# Fitting a minibinder to aminoalkylphosphonate N-acetyltransferase

A binder that covers a mixed surface must bury nonpolar atoms while compensating polar groups for the water they lose. This site on bacterial aminoalkylphosphonate N-acetyltransferase poses that problem, with proline, valine and methionine lying among acids and glutamines. The structures and effects on binding described here are a computational model's presumably reasonable guesses, and none is a measurement.

Target sequence: MAPKELAPTPLDFRFATKEDIPELISLLIDDELGRQRETVDPQSMQQYQKAFARMSAQPDNRILLGLDGHDIVGMLQLTIIHGLTHQGRPRAQIEGVRVKGDARGRGYGRQLFQKAFDIGKEQGCFMAQLTTDNRRPDAKRFYESLGFEATHHGMKRPL

Starting binder, 77 residues: SIEDFVSDDDRAFFRYIKQIEPTPAQRAEFERRVQRIIDRYMEEDERRRGYRLSPDDERRERVRLYLLLLFFIDNLN

Predicted complex (target, then binder):
């Protein structure tokens, strides 16, 4: 007899296509709690579609979606970074993580990350990496629960 | 689907405005048509749902619909 608390509904996964762009942008701006309207206009829509087309031309730079039925409940951008360091083994870079909050407690974030780790392993990655804002302790604790360690400083400079 | 709320007249306008650098008046007309389409969709969606969305949920839904329309318009033939 399985315990009734054991299993949130498992997610389905797929990579995003261009038809997903409106929902993806909606997720990106909703996480920032009322993102500025100037990022949602005809010029920016054209820019998003062009950016997505550039990503699609790269086999190692994709957006992974987590789905609960037909609903996209989470997304992340997964980039396989190739290089010569670490004996040429690639790294999995994770960015743009968004998980719908109204489904809290269903483990959507954990499932999404586990899928990203599995993909990274299949691609020969020895490490997964991300950066997070130090002023968000709940996010930091969540990432630590997935096995991430804050061992390095994130350094950013405008260009 | 929101595209079902885009009339043939609106489609003709959107195809035309995509091919030019719109004047401020043409940009205003673009936004007016987009908002009218969203308003009509929201009215029908409320009727089907049977309840009114909270102010925050309505705002999020309007942003989602705006993004969908922008994508649809940009991909019109």
């Amino acid at each position: 007899m399985a315990p009734k608390e054991l299993a949130p509904t498992p997610l389905d996964f797929r990579f995003a296509t261009k038809e997903d762009i409106p929902e993806l942008i909606s997720l990106l701006i909703d996480d920032e709690l009322g993102r500025q309207r100037e990022t949602v206009d005809p010029q920016s829509m054209q820019q998003y579609q062009k950016a997505f087309a550039r990503m699609s031309a790269q086999p190692d730079n994709r957006i992974l979606l987590g789905l609960d039925g037909h609903d996209i409940v989470g997304m992340l951008q997964l980039t396989i970074i190739h290089g010569l360091t670490h004996q040429g083994r690639p790294r999995a870079q994770i960015e743009g993580v968004r998980v719908k909050g109204d489904a809290r407690g269903r483990g959507y974030g954990r499932q999404l990350f586990q899928k990203a780790f599995d993909i990274g392993k299949e691609q020969g990655c020895f490490m997964a990496q991300l950066t997070t804002d130090n002023r968000r302790p709940d996010a930091k604790r969540f990432y630590e629960s997935l096995g991430f360690e804050a061992t390095h400083h994130g350094m950013k400079r405008p260009l | 689907s929101i595209e079902d709320f885009v009339s043939d007249d609106d489609r003709a306008f959107f195809r035309y405005i995509k091919q030019i650098e719109p004047t401020p008046a043409q940009r205003a007309e673009f936004e007016r048509r987009v908002q009218r389409i969203i308003d009509r969709y929201m009215e029908e969606d409320e009727r089907r749902r049977g309840y009114r969305l909270s102010p925050d949920d309505e705002r999020r839904e309007r942003v989602r619909l705006y993004l969908l329309l922008l994508f649809f318009i940009d991909n019109l033939n």

The binder meets the site mainly through its third helix, where the changes lie unless otherwise noted. Each candidate is built on and compared with the working design, the best so far, and its changes are kept only if it comes out ahead.

## The helix face over target P22 and M45

The first candidate combines R59L and L67W. Binder R59 has no steady partner, whereas L67 lies against target P22, I25, S26, V40 and M45. Predicted affinity falls sharply, and no reliable bound arrangement emerges. Tryptophan is probably too bulky for this space.

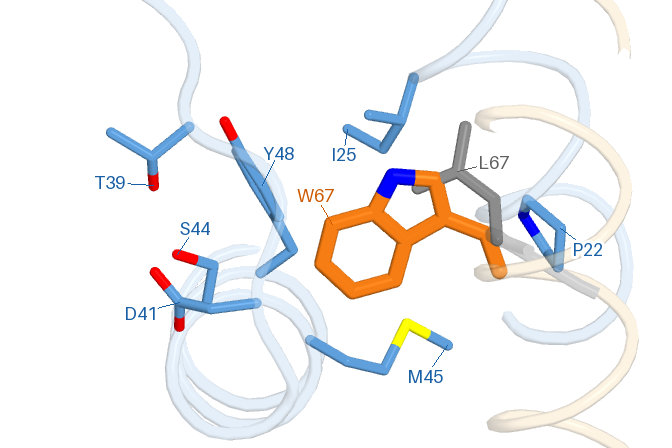
L67W near target P22, I25 and M45, with the old side chain gray, the new one orange and target residues blue. In every panel, a dashed line is a polar contact in that particular model; the text goes by what most predictions agree on, which may be fewer bonds.

L67A shortens the same leucine, while D74Q replaces an aspartate hydrogen-bonded to target Q46 and Q49. The pair comes out ahead in the prediction and becomes the working design. A67 touches just target P22 and V40, while Q74 bonds to the backbone of P42 and Q46, keeps a bond to Q49 and rests on M45. Alanine may let the helix settle as the longer amide reaches the backbone, though their contributions cannot be separated.

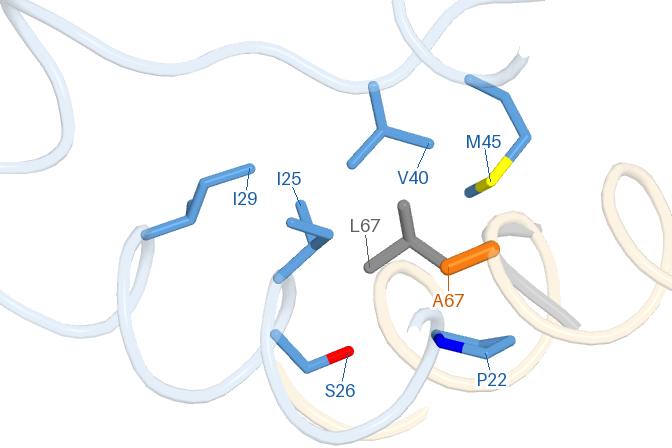
L67A among target P22, I25, S26, V40 and M45.

V63F enlarges a valine that grazes target S26 and V40, and F71I removes a ring contacting K18, E19, I21, P22, M45 and Q49. A large predicted loss follows. F63 meets target S26 and I29, but I71 retains only P22 and M45, and binder Q74 loses its backbone bonds. Isoleucine apparently cannot fill the ring's place.

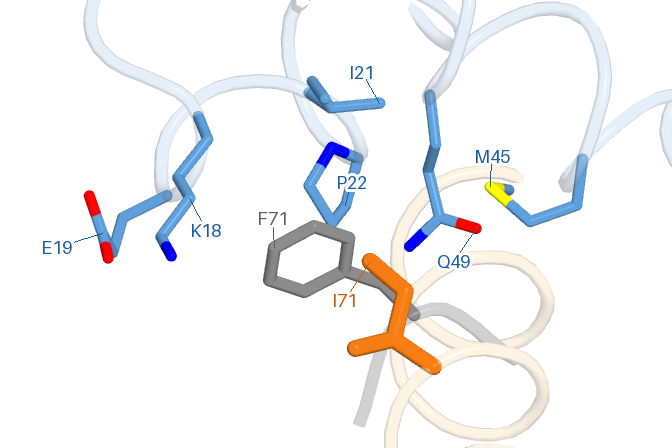
F71I beside target K18, E19, I21, P22, M45 and Q49.

L70Y alters a leucine covering target V40, D41, P42 and M45, and Q74M replaces the amide bonded to P42, Q46 and Q49. Predicted affinity falls. Y70 keeps only target P42 and M45, and M74 finds no lasting partner, so poorer packing and missing hydrogen bonds may both contribute.

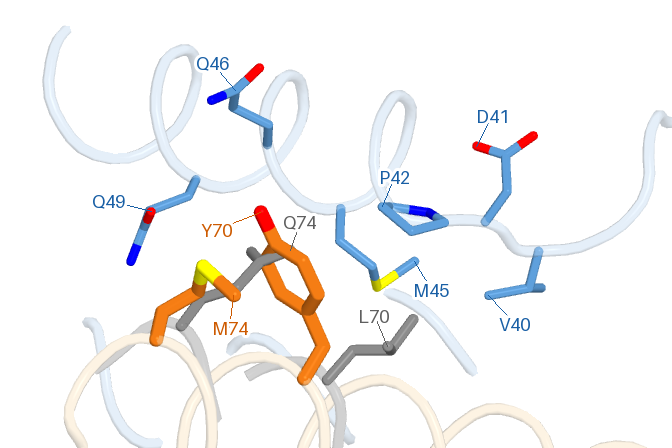
L70Y and Q74M with target V40, P42, M45, Q46 and Q49.

R64V removes an arginine resting on target S26, while F71D exchanges the broadly contacting ring for an acid. The combination is predicted to be severely damaging, and the binder cannot be placed with confidence. Burying a carboxylate against target I21, P22 and M45 is likely costly.

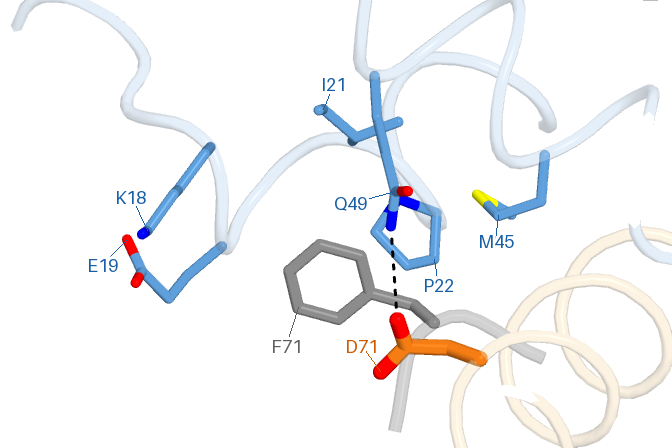
F71D near target I21, P22 and M45.

Another candidate pairs F71D at that same patch with N75S, which shortens an asparagine bonded to target Q49. It comes out far behind in the prediction, again without a dependable complex. The shared aspartate is the likeliest cause, although it is never tested alone.

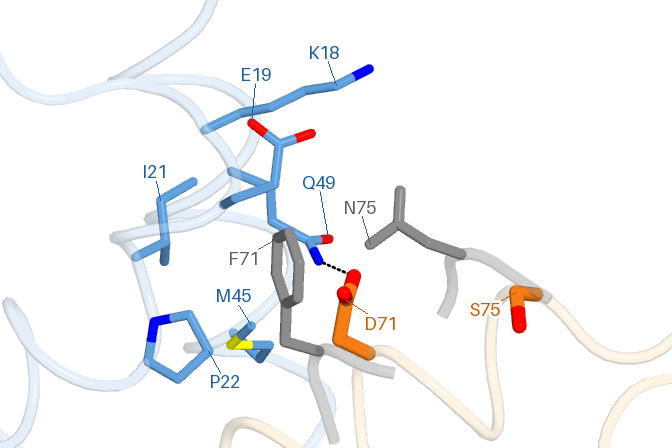
F71D and N75S with target K18, P22, M45 and Q49.

## Along the target's V40 loop and the adjoining helix

V63L extends the valine skimming target S26 and V40, and Q74L puts a hydrocarbon where glutamine bonds to P42, Q46 and Q49. The result is a predicted loss. L63 reaches target I29 and V40, and L74 lies against M45, Q46 and Q49, but this packing seems not to repay the lost hydrogen bonds.

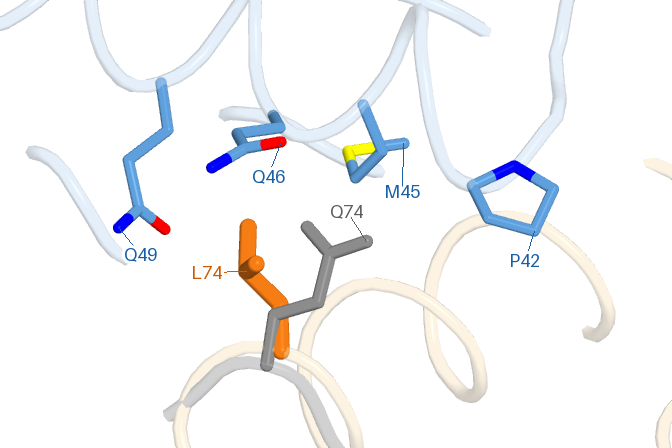
Q74L beside target P42, M45, Q46 and Q49.

A67M and L70W enlarge neighbors on one helix face: the alanine over target P22 and V40, and the leucine over V40, D41, P42 and M45. Predicted affinity drops steeply, with no credible docking arrangement. Together the larger side chains may hold the helix off the surface.

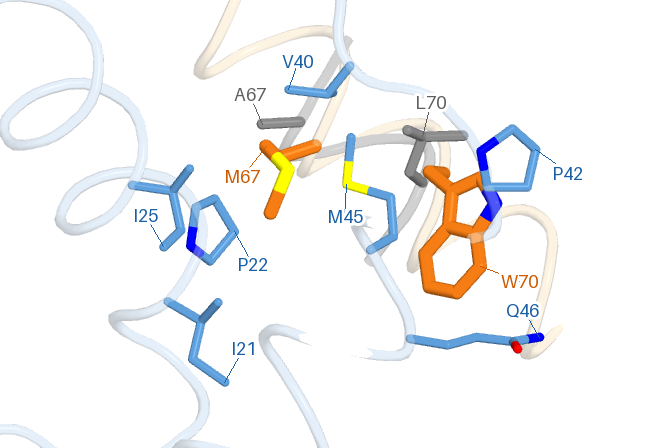
A67M and L70W among target P22, I25, V40, P42 and M45.

L68E places an acid where leucine touches target P22, and L70F puts a ring where leucine spans V40 to P42 and M45. The pair is predicted to be deleterious. E68 still meets target P22, while F70 trades V40 and D41 for Q46. Binder F71 loses target K18 and E19, as in the candidate with Y70, suggesting that a ring at 70 shifts the helix.

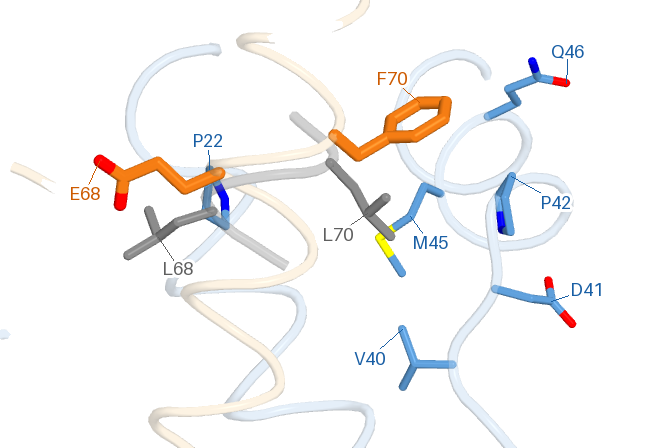
L70F and L68E with target P22, V40, P42, M45 and Q46.

R60K changes the arginine salt-bridged to target D30, and L70E introduces charge at the leucine covering the V40 loop. The predicted loss is large, and the binder's placement is uncertain. Glutamate would face nonpolar side chains and the acidic target D41, a plausible double penalty.

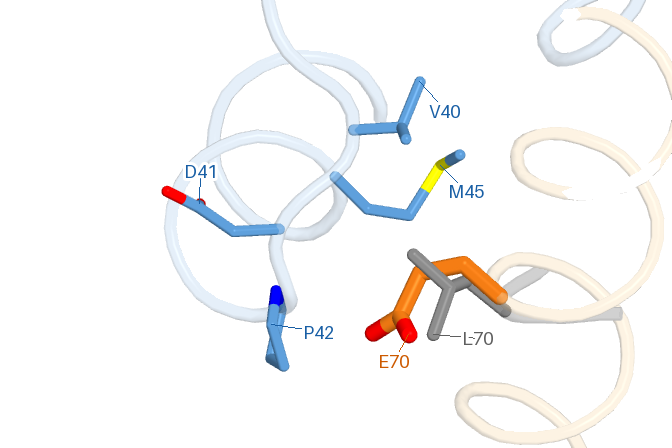
L70E near target V40, D41, P42 and M45.

## Binder position 67 and its surroundings

A67L restores leucine where alanine touches target P22 and V40, while N77Q changes the binder's terminal residue, which lacks a steady contact. This candidate comes out behind in the prediction. L67 regains target I25, S26 and M45 and Q77 stays unengaged, but binder Q74 loses its bonds to Q46 and Q49. Bulk at 67 may disturb polar contacts two turns away.

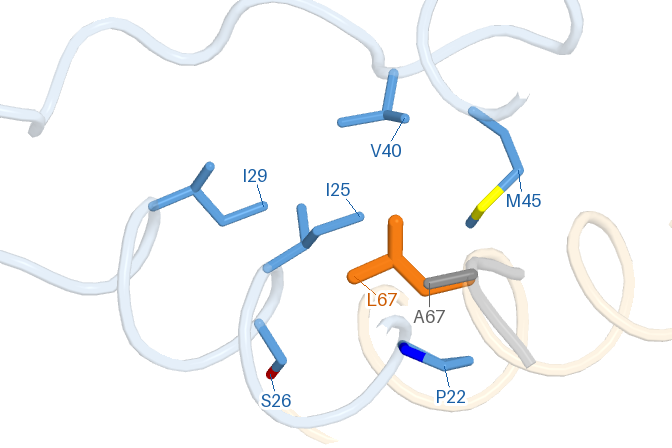
A67L among target P22, I25, S26, I29, V40 and M45.

F30R, at a second-helix residue that brushes target P42, accompanies A67L over P22 and V40. Predicted affinity falls a long way. R30 leans on target P42, L67 makes its wider contacts, and binder Q74 loses the same bonds. The contacts do not explain why this loss is greater.

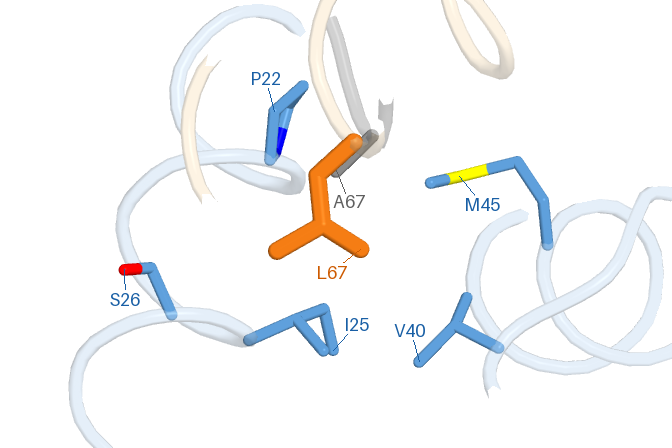
A67L beside target P22, I25, S26, V40 and M45.

Next, A67L comes with L68R, both at positions touching target P22. The changes are predicted to be damaging. R68 keeps that contact and L67 spreads as before, this time with no loss of binder Q74's bonds. The recurring leucine is suspect, but the contacts show no clear cause.

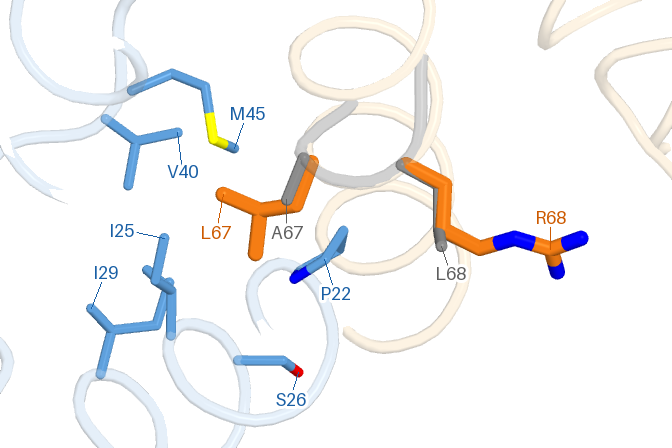
A67L and L68R with target P22, I25, S26 and V40.

## The flanks and center of the contact helix

Y66H replaces a tyrosine lying on target V40, and Q74N shortens the glutamine that engages P42, M45, Q46 and Q49. Predicted affinity declines. H66 stays on target V40, but N74 bonds only to Q49. With a methylene less, the amide probably cannot reach the backbone.

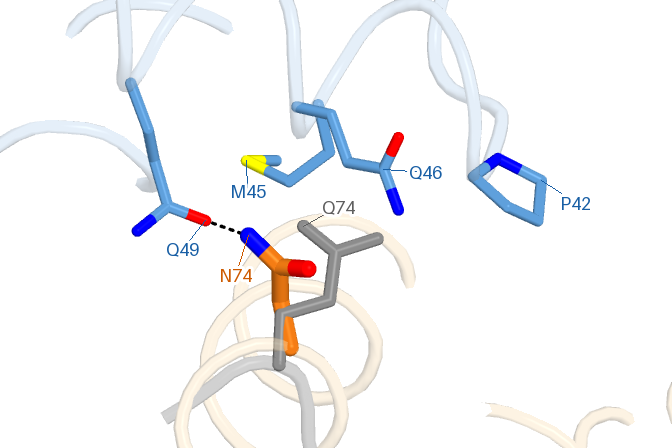
Q74N near target P42, M45, Q46 and Q49.

Y16R changes a first-helix residue with no steady target partner, and L68H replaces the leucine on target P22. The pair is predicted to be beneficial, and both changes enter the working design. R16 remains unengaged, while H68 keeps target P22 and adds a hydrogen bond to E23. That bond is the likeliest source of the gain, though R16 could act indirectly.

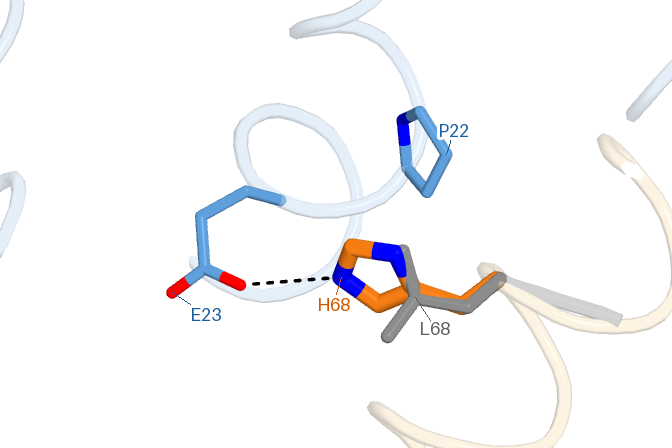
L68H beside target P22 and E23.

On this background, V6A trims a loop residue without lasting target contact, and A67L enlarges the alanine over target P22 and V40. A large predicted loss results. A6 finds no partner and L67 recovers its broader packing, but binder Q74 loses its bond to target P42, and binder R60 its packing against target D30. Leucine again seems to alter how the helix sits.

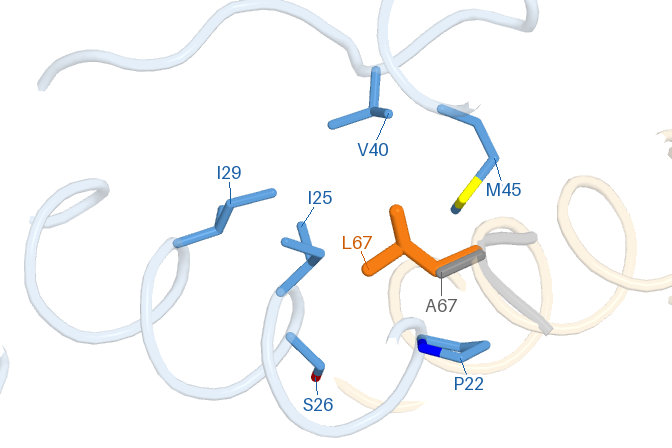
A67L with target P22, I25, S26, V40 and M45.

F30M replaces the second-helix ring that grazes target P42, and L70K replaces the leucine now on D41, P42 and M45. The candidate comes out far behind in the prediction, with no trustworthy bound structure. Since candidates with either charge at 70 fare poorly, the cost of stripping water from a charged group is a likely explanation.

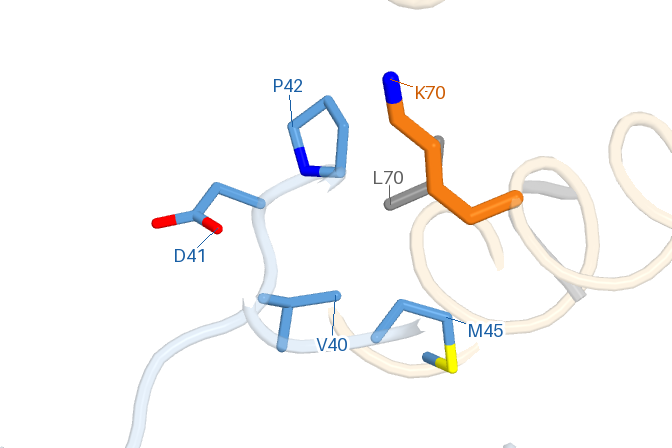
L70K near target V40, D41, P42 and M45.

## The interface as a whole

The best design carries Y16R, L67A, L68H and D74Q, and comes out far ahead of the start in the prediction, with a confidently modelled interface.

Final sequence: SIEDFVSDDDRAFFRRIKQIEPTPAQRAEFERRVQRIIDRYMEEDERRRGYRLSPDDERRERVRLYAHLLFFIQNLN

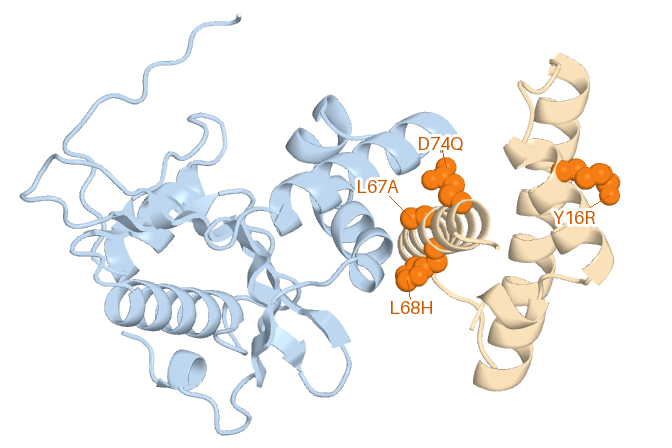
The final complex, with the target pale blue, the binder pale orange and side chains that differ from the start as orange spheres.

Because the changes come in pairs, preferences at single positions are inferences. The predictions favor a nonpolar center of closely matched sizes: a small alanine at binder position 67 over target P22 and V40, leucine at 70 against P42 and M45, and phenylalanine at 71 bridging the helices that carry P22 and M45.

Around that center, they favor polar groups with enough reach: glutamine at 74 for the target backbone at P42 and Q46 and for Q49, and histidine at 68 for E23. The modelled interface also includes salt bridges from binder R60 and R64 to target D30 and E23 respectively, and hydrogen bonds from binder N75 to target K18 and Q49. The predictions disfavor bulk at 67, rings or charges at 70, smaller or acidic replacements at 71, and shorter or nonpolar side chains at 74.